# A nanobody against a stress-response A/B barrel protein

How can a few loops cover nonpolar side chains without stranding the charges and backbone groups beside them? That is the problem posed by this site, where helices meet strands on a bacterial stress-response A/B barrel domain-containing protein.

Target sequence, possibly one domain of the protein: MIIAITGFKPKNLLKKFRFLSHAVPLFQLAQKSPGNIHTERFTHQGYYHTLTAWVSRDAMMGYVYSPAHQKAIDLYDILGEGLTCHYESEEIPSSKNALDYWKANGQ

Starting nanobody: EVQLLESGGGLVQPGGSLRLSCAASGRNIEDLNMAWFRQAPGKERELVSEIKWDGSTNYADSVKGRFTISRDNSKNTLYLQMNSLKPEDTAVYYCNADVLTLSGRYDYWGQGTLVTVSS

All structures and effects on binding here come from computer modelling, not measurement. Numbering runs sequentially along each chain, without an antibody scheme. Every replacement is in the binder, and each mutant is made from, and compared with, the best design so far.

## The contacts of CDR2 and CDR3

What follows from W to F at position 53 and S to R at position 103? In CDR2, W53 lies against the target's M61, G62 and Y65. In CDR3, S103 touches the target's G82 and hydrogen-bonds to T84 and the L83 backbone. The pair is predicted to be harmful. No reliable pose emerges, and either the smaller ring or the long, charged arginine could be responsible.

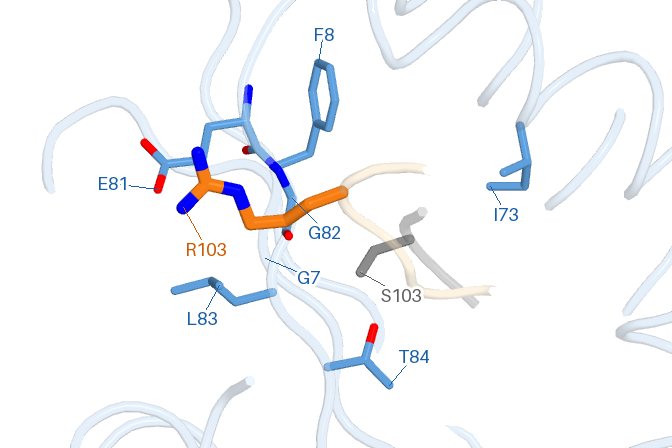
S to R at position 103, overlaid on the earlier pose near target G82, L83 and T84, with the old side chain gray, the new one orange and target residues blue. Each close-up shows one of several predicted models, with close polar atoms joined by dashes; some don't hold up in repeat predictions, and the text doesn't count them.

How about R to G at position 105 and Y to S at position 106? In CDR3, R105 hydrogen-bonds to the target's Q70 and forms a salt bridge with D74, while Y106 bonds to the target's G82 backbone. The modelled interface deteriorates. The mutant's placement is uncertain, but such short residues probably cannot reach those partners.

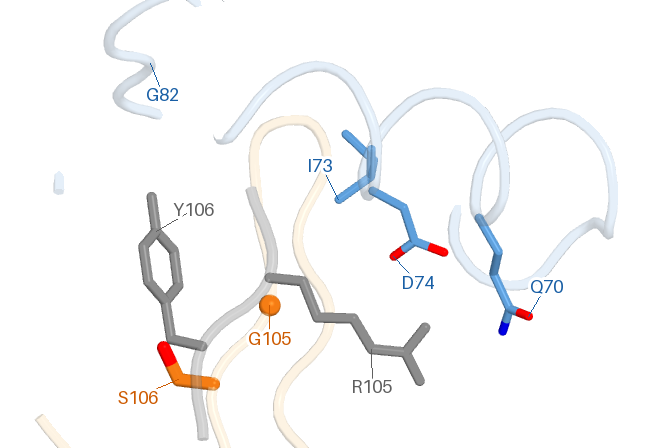
R to G at position 105 and Y to S at position 106, with target Q70, D74 and G82.

What do L to G at position 102 and R to Q at position 105 do? L102, in CDR3, nestles among the target's T6, Y63, V64 and T84, its backbone bonded to H69; R105 holds the target's Q70 and D74. This is computed to be unfavorable, with no trustworthy pose. Glycine presumably leaves a hollow, and neutral glutamine cannot form a salt bridge.

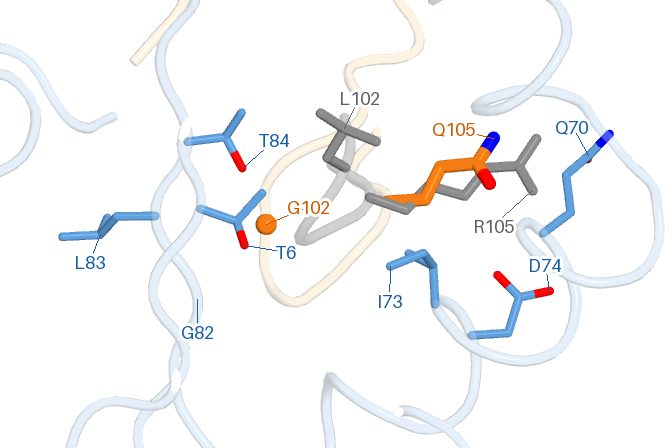
L to G at position 102 and R to Q at position 105, overlaid on the earlier pose near target T6, D74 and T84.

What happens with W to D at position 53 and L to Y at position 102? W53 covers the target's M61 and Y65, and L102 meets its T6, Y63 and V64. The replacements are predicted to destabilize the complex greatly. Without a dependable structure, one can only suspect the cost of burying a carboxylate or a hydroxyl.

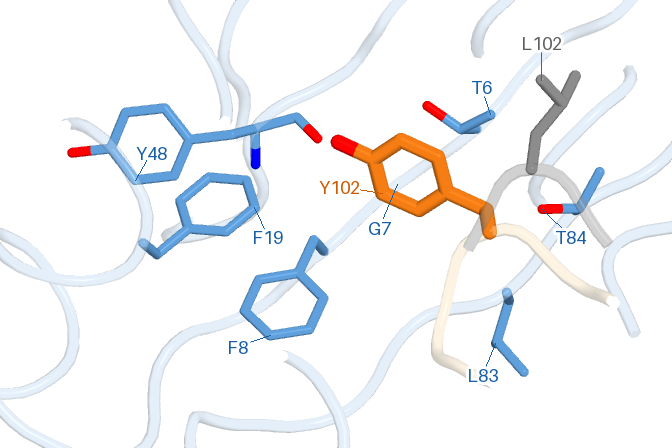
L to Y at position 102, overlaid on the earlier pose near target T6, F8 and T84.

Consider L to F at position 100, S to Q at position 103 and R to K at position 105: how do they fare? L100, in CDR3, rests on the target's V64, Y65, Q70 and I73; S103 bonds to the target's L83 and T84, and R105 to its Q70 and D74. The mutant is predicted to be harmful and has no settled pose. Altered size or hydrogen-bond geometry at any of these positions might explain it.

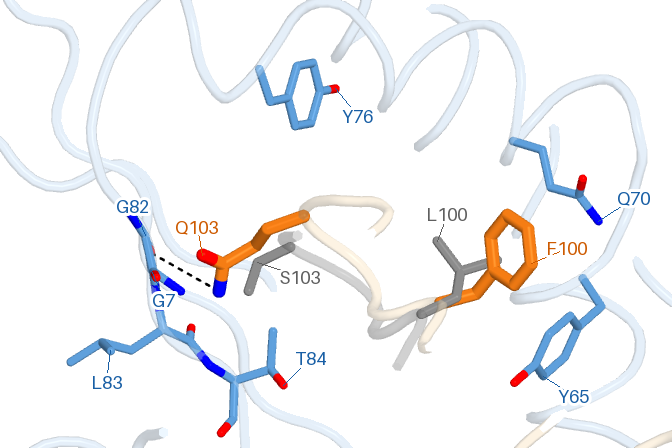
L to F at position 100 and S to Q at position 103, with target Y65, Q70, L83 and T84.

## CDR1 and the helical face

What comes of N to S at position 28, E to G at position 30 and W to Y at position 53? In CDR1, N28 has no lasting contact and E30 makes a backbone hydrogen bond with the target's R57; W53 covers the target's M61, G62 and Y65. The combination is predicted to be harmless, though no better, and is not kept. S28 and G30 make no consistent contact, while Y53 still meets the target's M61 and Y65, suggesting that another broad ring can serve.

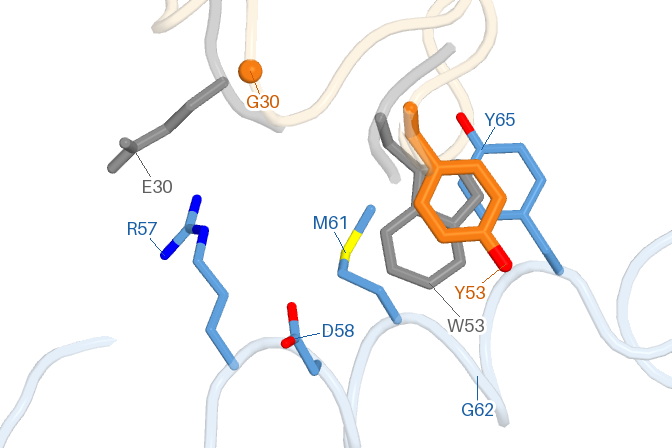
W to Y at position 53 and E to G at position 30, with target R57, M61 and Y65.

How does the site respond to D to F at position 31 and T to Y at position 101? D31, in CDR1, forms a salt bridge with the target's R57; T101, in CDR3, only grazes the target's V64, H69, I73 and T84. The modelled interface deteriorates sharply. No pose is credible, perhaps because a charge pair disappears or tyrosine crowds the loop.

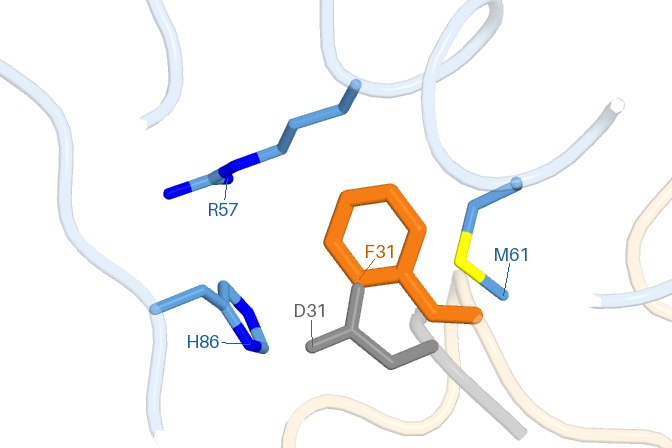
D to F at position 31, with target R57, M61 and H86.

What does W to V at position 53 do alone? The tryptophan spans the target's M61, G62 and Y65. This replacement is computed to be unfavorable. The new contacts are uncertain, but valine is probably too small to cover that helical surface.

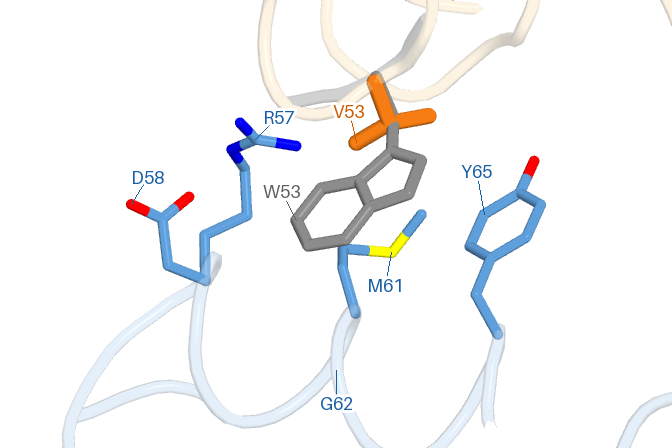
W to V at position 53, overlaid on the earlier pose near target M61, G62 and Y65.

And L to M at position 100 with L to T at position 102? Both leucines touch the target's V64, with L100 also on its Y65 and L102 on its Y63. The pair is predicted to destabilize the complex, which loses any clear pose. Threonine offers less nonpolar surface and methionine is more flexible; either could matter.

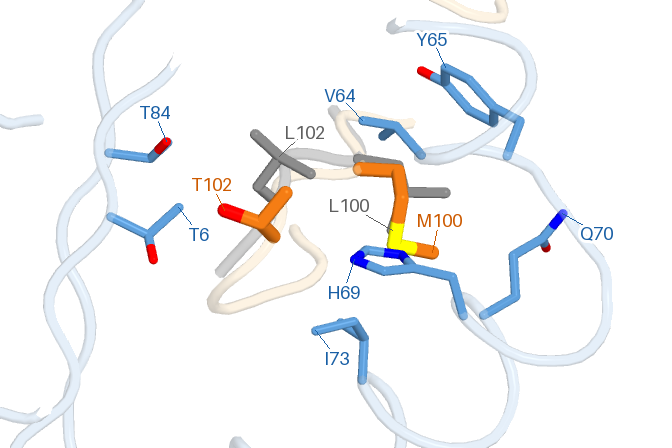
L to M at position 100 and L to T at position 102, with target T6, V64 and Y65.

## The CDR3 tip and its neighbors

What is the effect of S to I at position 103? The serine hydrogen-bonds to the target's T84 and L83 backbone. The replacement is predicted to be helpful, and this mutant becomes the best design so far. I103 gives up those bonds but lies against the target's F8, Y76, G82, L83 and T84. Burying nonpolar surface here apparently outweighs the hydroxyl's bonds.

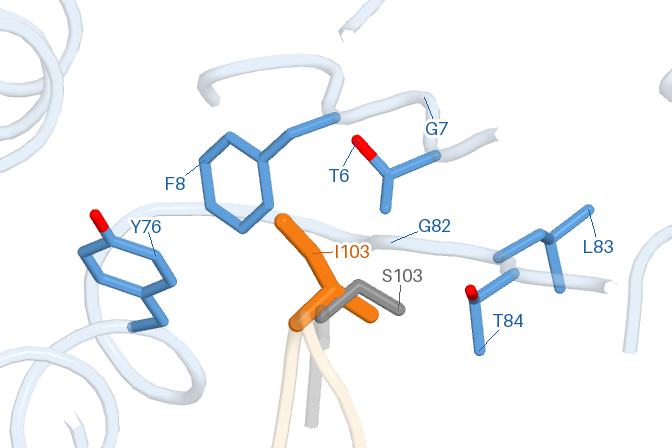
S to I at position 103, with target F8, Y76, L83 and T84.

Where do E to K at position 30 and T to H at position 101 lead? E30 now just brushes the target's R57, and T101 rests on the target's T84. The result is computed to be unfavorable, and the binder cannot be placed reliably. Lysine might repel the arginine, or histidine might not fit.

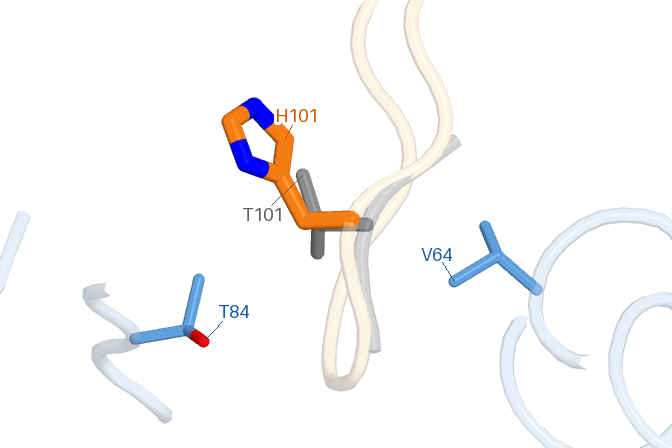
T to H at position 101, with target V64 and T84.

How does L to D at position 102 fare? The leucine sits among the target's T6, Y63 and V64, its backbone bonded to H69. Aspartate is predicted to be very harmful. No convincing pose remains, likely because a charge must shed its water to enter this largely nonpolar pocket.

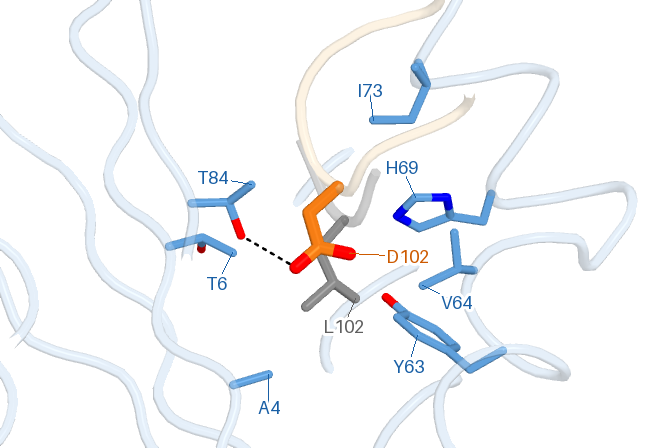
L to D at position 102, with target T6, Y63, V64 and H69.

What about T to H at position 101 by itself? T101 leans on the target's T84. The modelled interface deteriorates severely, leaving no firm pose. The position probably has little room for a ring, though the contacts do not explain why the loss was milder alongside the binder's K30.

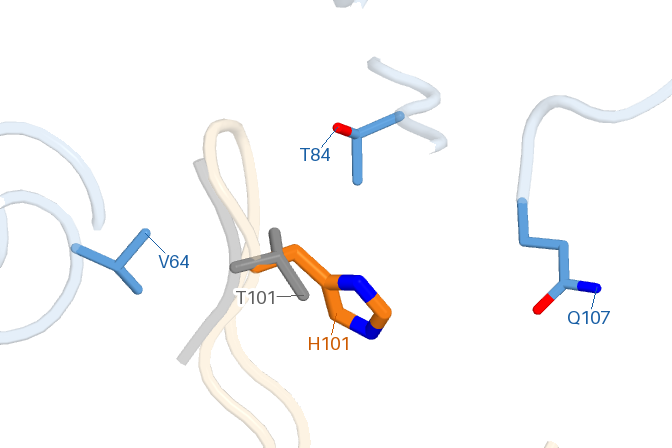
T to H at position 101, with target V64, T84 and Q107.

## Around the target's R57 and Y65

What results from D to W at position 31 and W to V at position 53? D31 pairs with the target's R57 and makes a backbone hydrogen bond with Y65; W53 covers the target's M61, G62 and Y65. Together they are computed to be strongly unfavorable. The pose is unresolved, but losing the salt bridge may compound the cost already seen for valine.

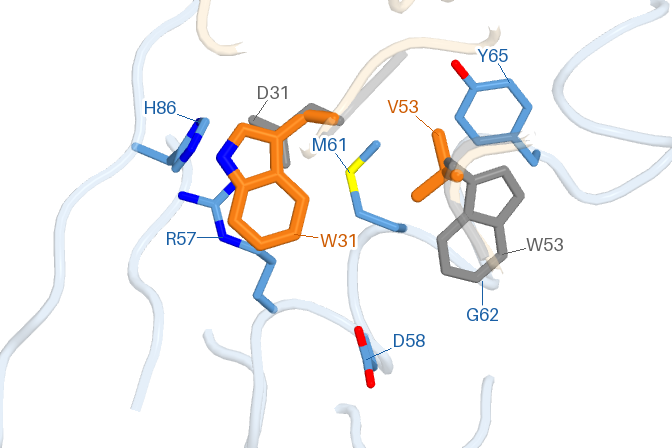
D to W at position 31 and W to V at position 53, overlaid on the earlier pose near target R57, M61 and Y65.

How do N to G at position 33 and L to P at position 100 play out? N33, in CDR1, touches the target's Y65, and L100 meets its V64, Y65, Q70 and I73. They are predicted to destabilize the complex. G33 scarcely reaches the target's Y65, and P100 keeps only V64 and Y65. The binder's R105 gains the target's I73, but D31 loses its bond to target Y65 and W53 slips off target G62. Thinner packing around the tyrosine is a plausible cause.

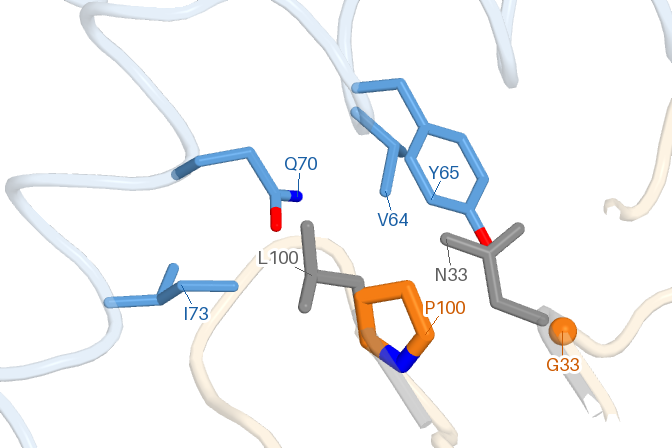
L to P at position 100 and N to G at position 33, with target V64, Y65, Q70 and I73.

What happens with D to L at position 98 and L to F at position 102? D98, in CDR3, hardly meets the target's Y65; L102 contacts the target's T6, Y63, V64 and H69. The modelled interface improves, and both replacements are carried forward. L98 makes a backbone hydrogen bond with the target's Y65, while F102 keeps leucine's partners and adds the target's A4 and M60. The binder's L100 and I103 lose target I73 and F8, respectively. A fuller pocket may explain the gain, although neither replacement is tested alone.

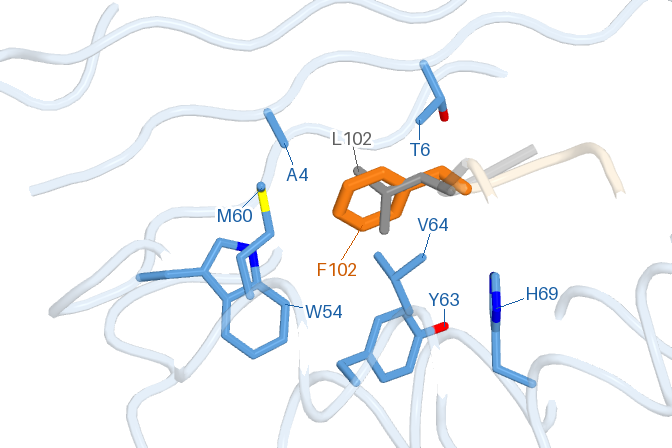
L to F at position 102, with target A4, T6, M60, Y63 and V64.

What follows from D to E at position 31 and L to I at position 100? D31 pairs with the target's R57, L100 rests on its V64, Y65 and Q70, and both make backbone bonds with that Y65. The pair is predicted to stabilize the complex and is kept. I100 repeats leucine's contacts. E31 retains its bonds, packs against the target's R57, M61 and H86, and hydrogen-bonds to H86. The binder's E30 also pairs with target R57, while I103 leaves target T84. Glutamate's longer reach may contribute.

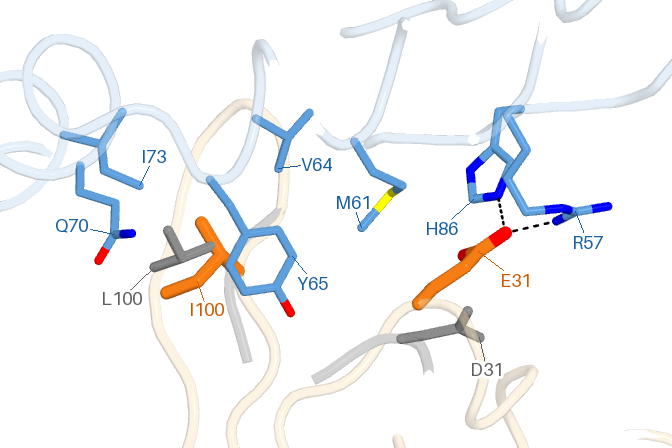
D to E at position 31 and L to I at position 100, with target R57, Y65 and H86.

What do V to A at position 99, I to L at position 100 and G to Y at position 104 bring? Within CDR3, V99 skims the target's Y65, I100 meets its V64, Y65 and Q70, and G104 skims its I73. The mutant is computed to be favorable and becomes the best design so far. A99 and L100 match their predecessors' contacts, while Y104 lies against the target's D77 and hydrogen-bonds to the G82 backbone. The binder's I103 regains target T84, but E30 loses target R57 and E31 loses target M61. The tyrosine's new contacts are a possible, unisolated source of the gain.

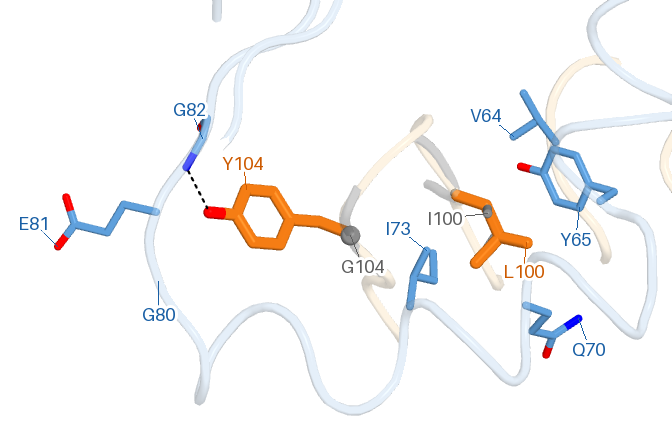
I to L at position 100 and G to Y at position 104, with target V64, Y65, I73 and G82.

How about E to L at position 31 and F to H at position 102? E31 bonds to the target's R57 and Y65; F102 fills the pocket of target A4, T6, W54, M60, Y63 and V64. These replacements are predicted to be harmful. L31 keeps the backbone bond but loses the salt bridge, and the smaller, more polar H102 misses the target's A4 and W54. Both losses probably count.

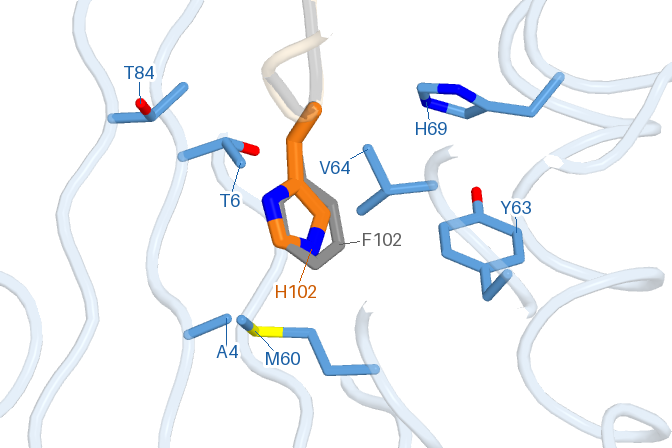
F to H at position 102, with target A4, T6, M60 and Y63.

## What this target wants from a binder

The best design overall carries E31, L98, A99, F102, I103 and Y104, with leucine restored at position 100. Its modelled interface is far better than the starting one and is predicted with confidence.

Final sequence: EVQLLESGGGLVQPGGSLRLSCAASGRNIEELNMAWFRQAPGKERELVSEIKWDGSTNYADSVKGRFTISRDNSKNTLYLQMNSLKPEDTAVYYCNALALTFIYRYDYWGQGTLVTVSS

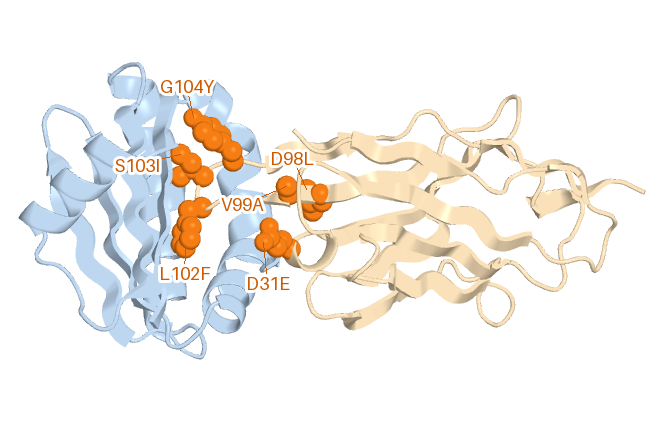
The whole final complex, with the target pale blue, the binder pale orange and side chains that differ from the start as orange spheres.

The predictions favor a nonpolar CDR3 core: phenylalanine at binder position 102 in the pocket by target M60, Y63 and V64, isoleucine at 103 against target Y76 and L83, and leucine or isoleucine at 100 on target V64 and Y65. That target tyrosine also meets the binder's N33, a broad aromatic ring at 53, and the backbone at 31, 98 and 100.

Around this core, they favor an acid at binder position 31 for target R57, arginine at 105 for target D74, and tyrosine at 104 by target D77 and G82. They argue against aspartate at 102, histidine at 101 and valine at 53, each tested alone. On weaker evidence from combined replacements, they also discourage removing either salt bridge, putting proline at 100, or placing small or polar residues at 102.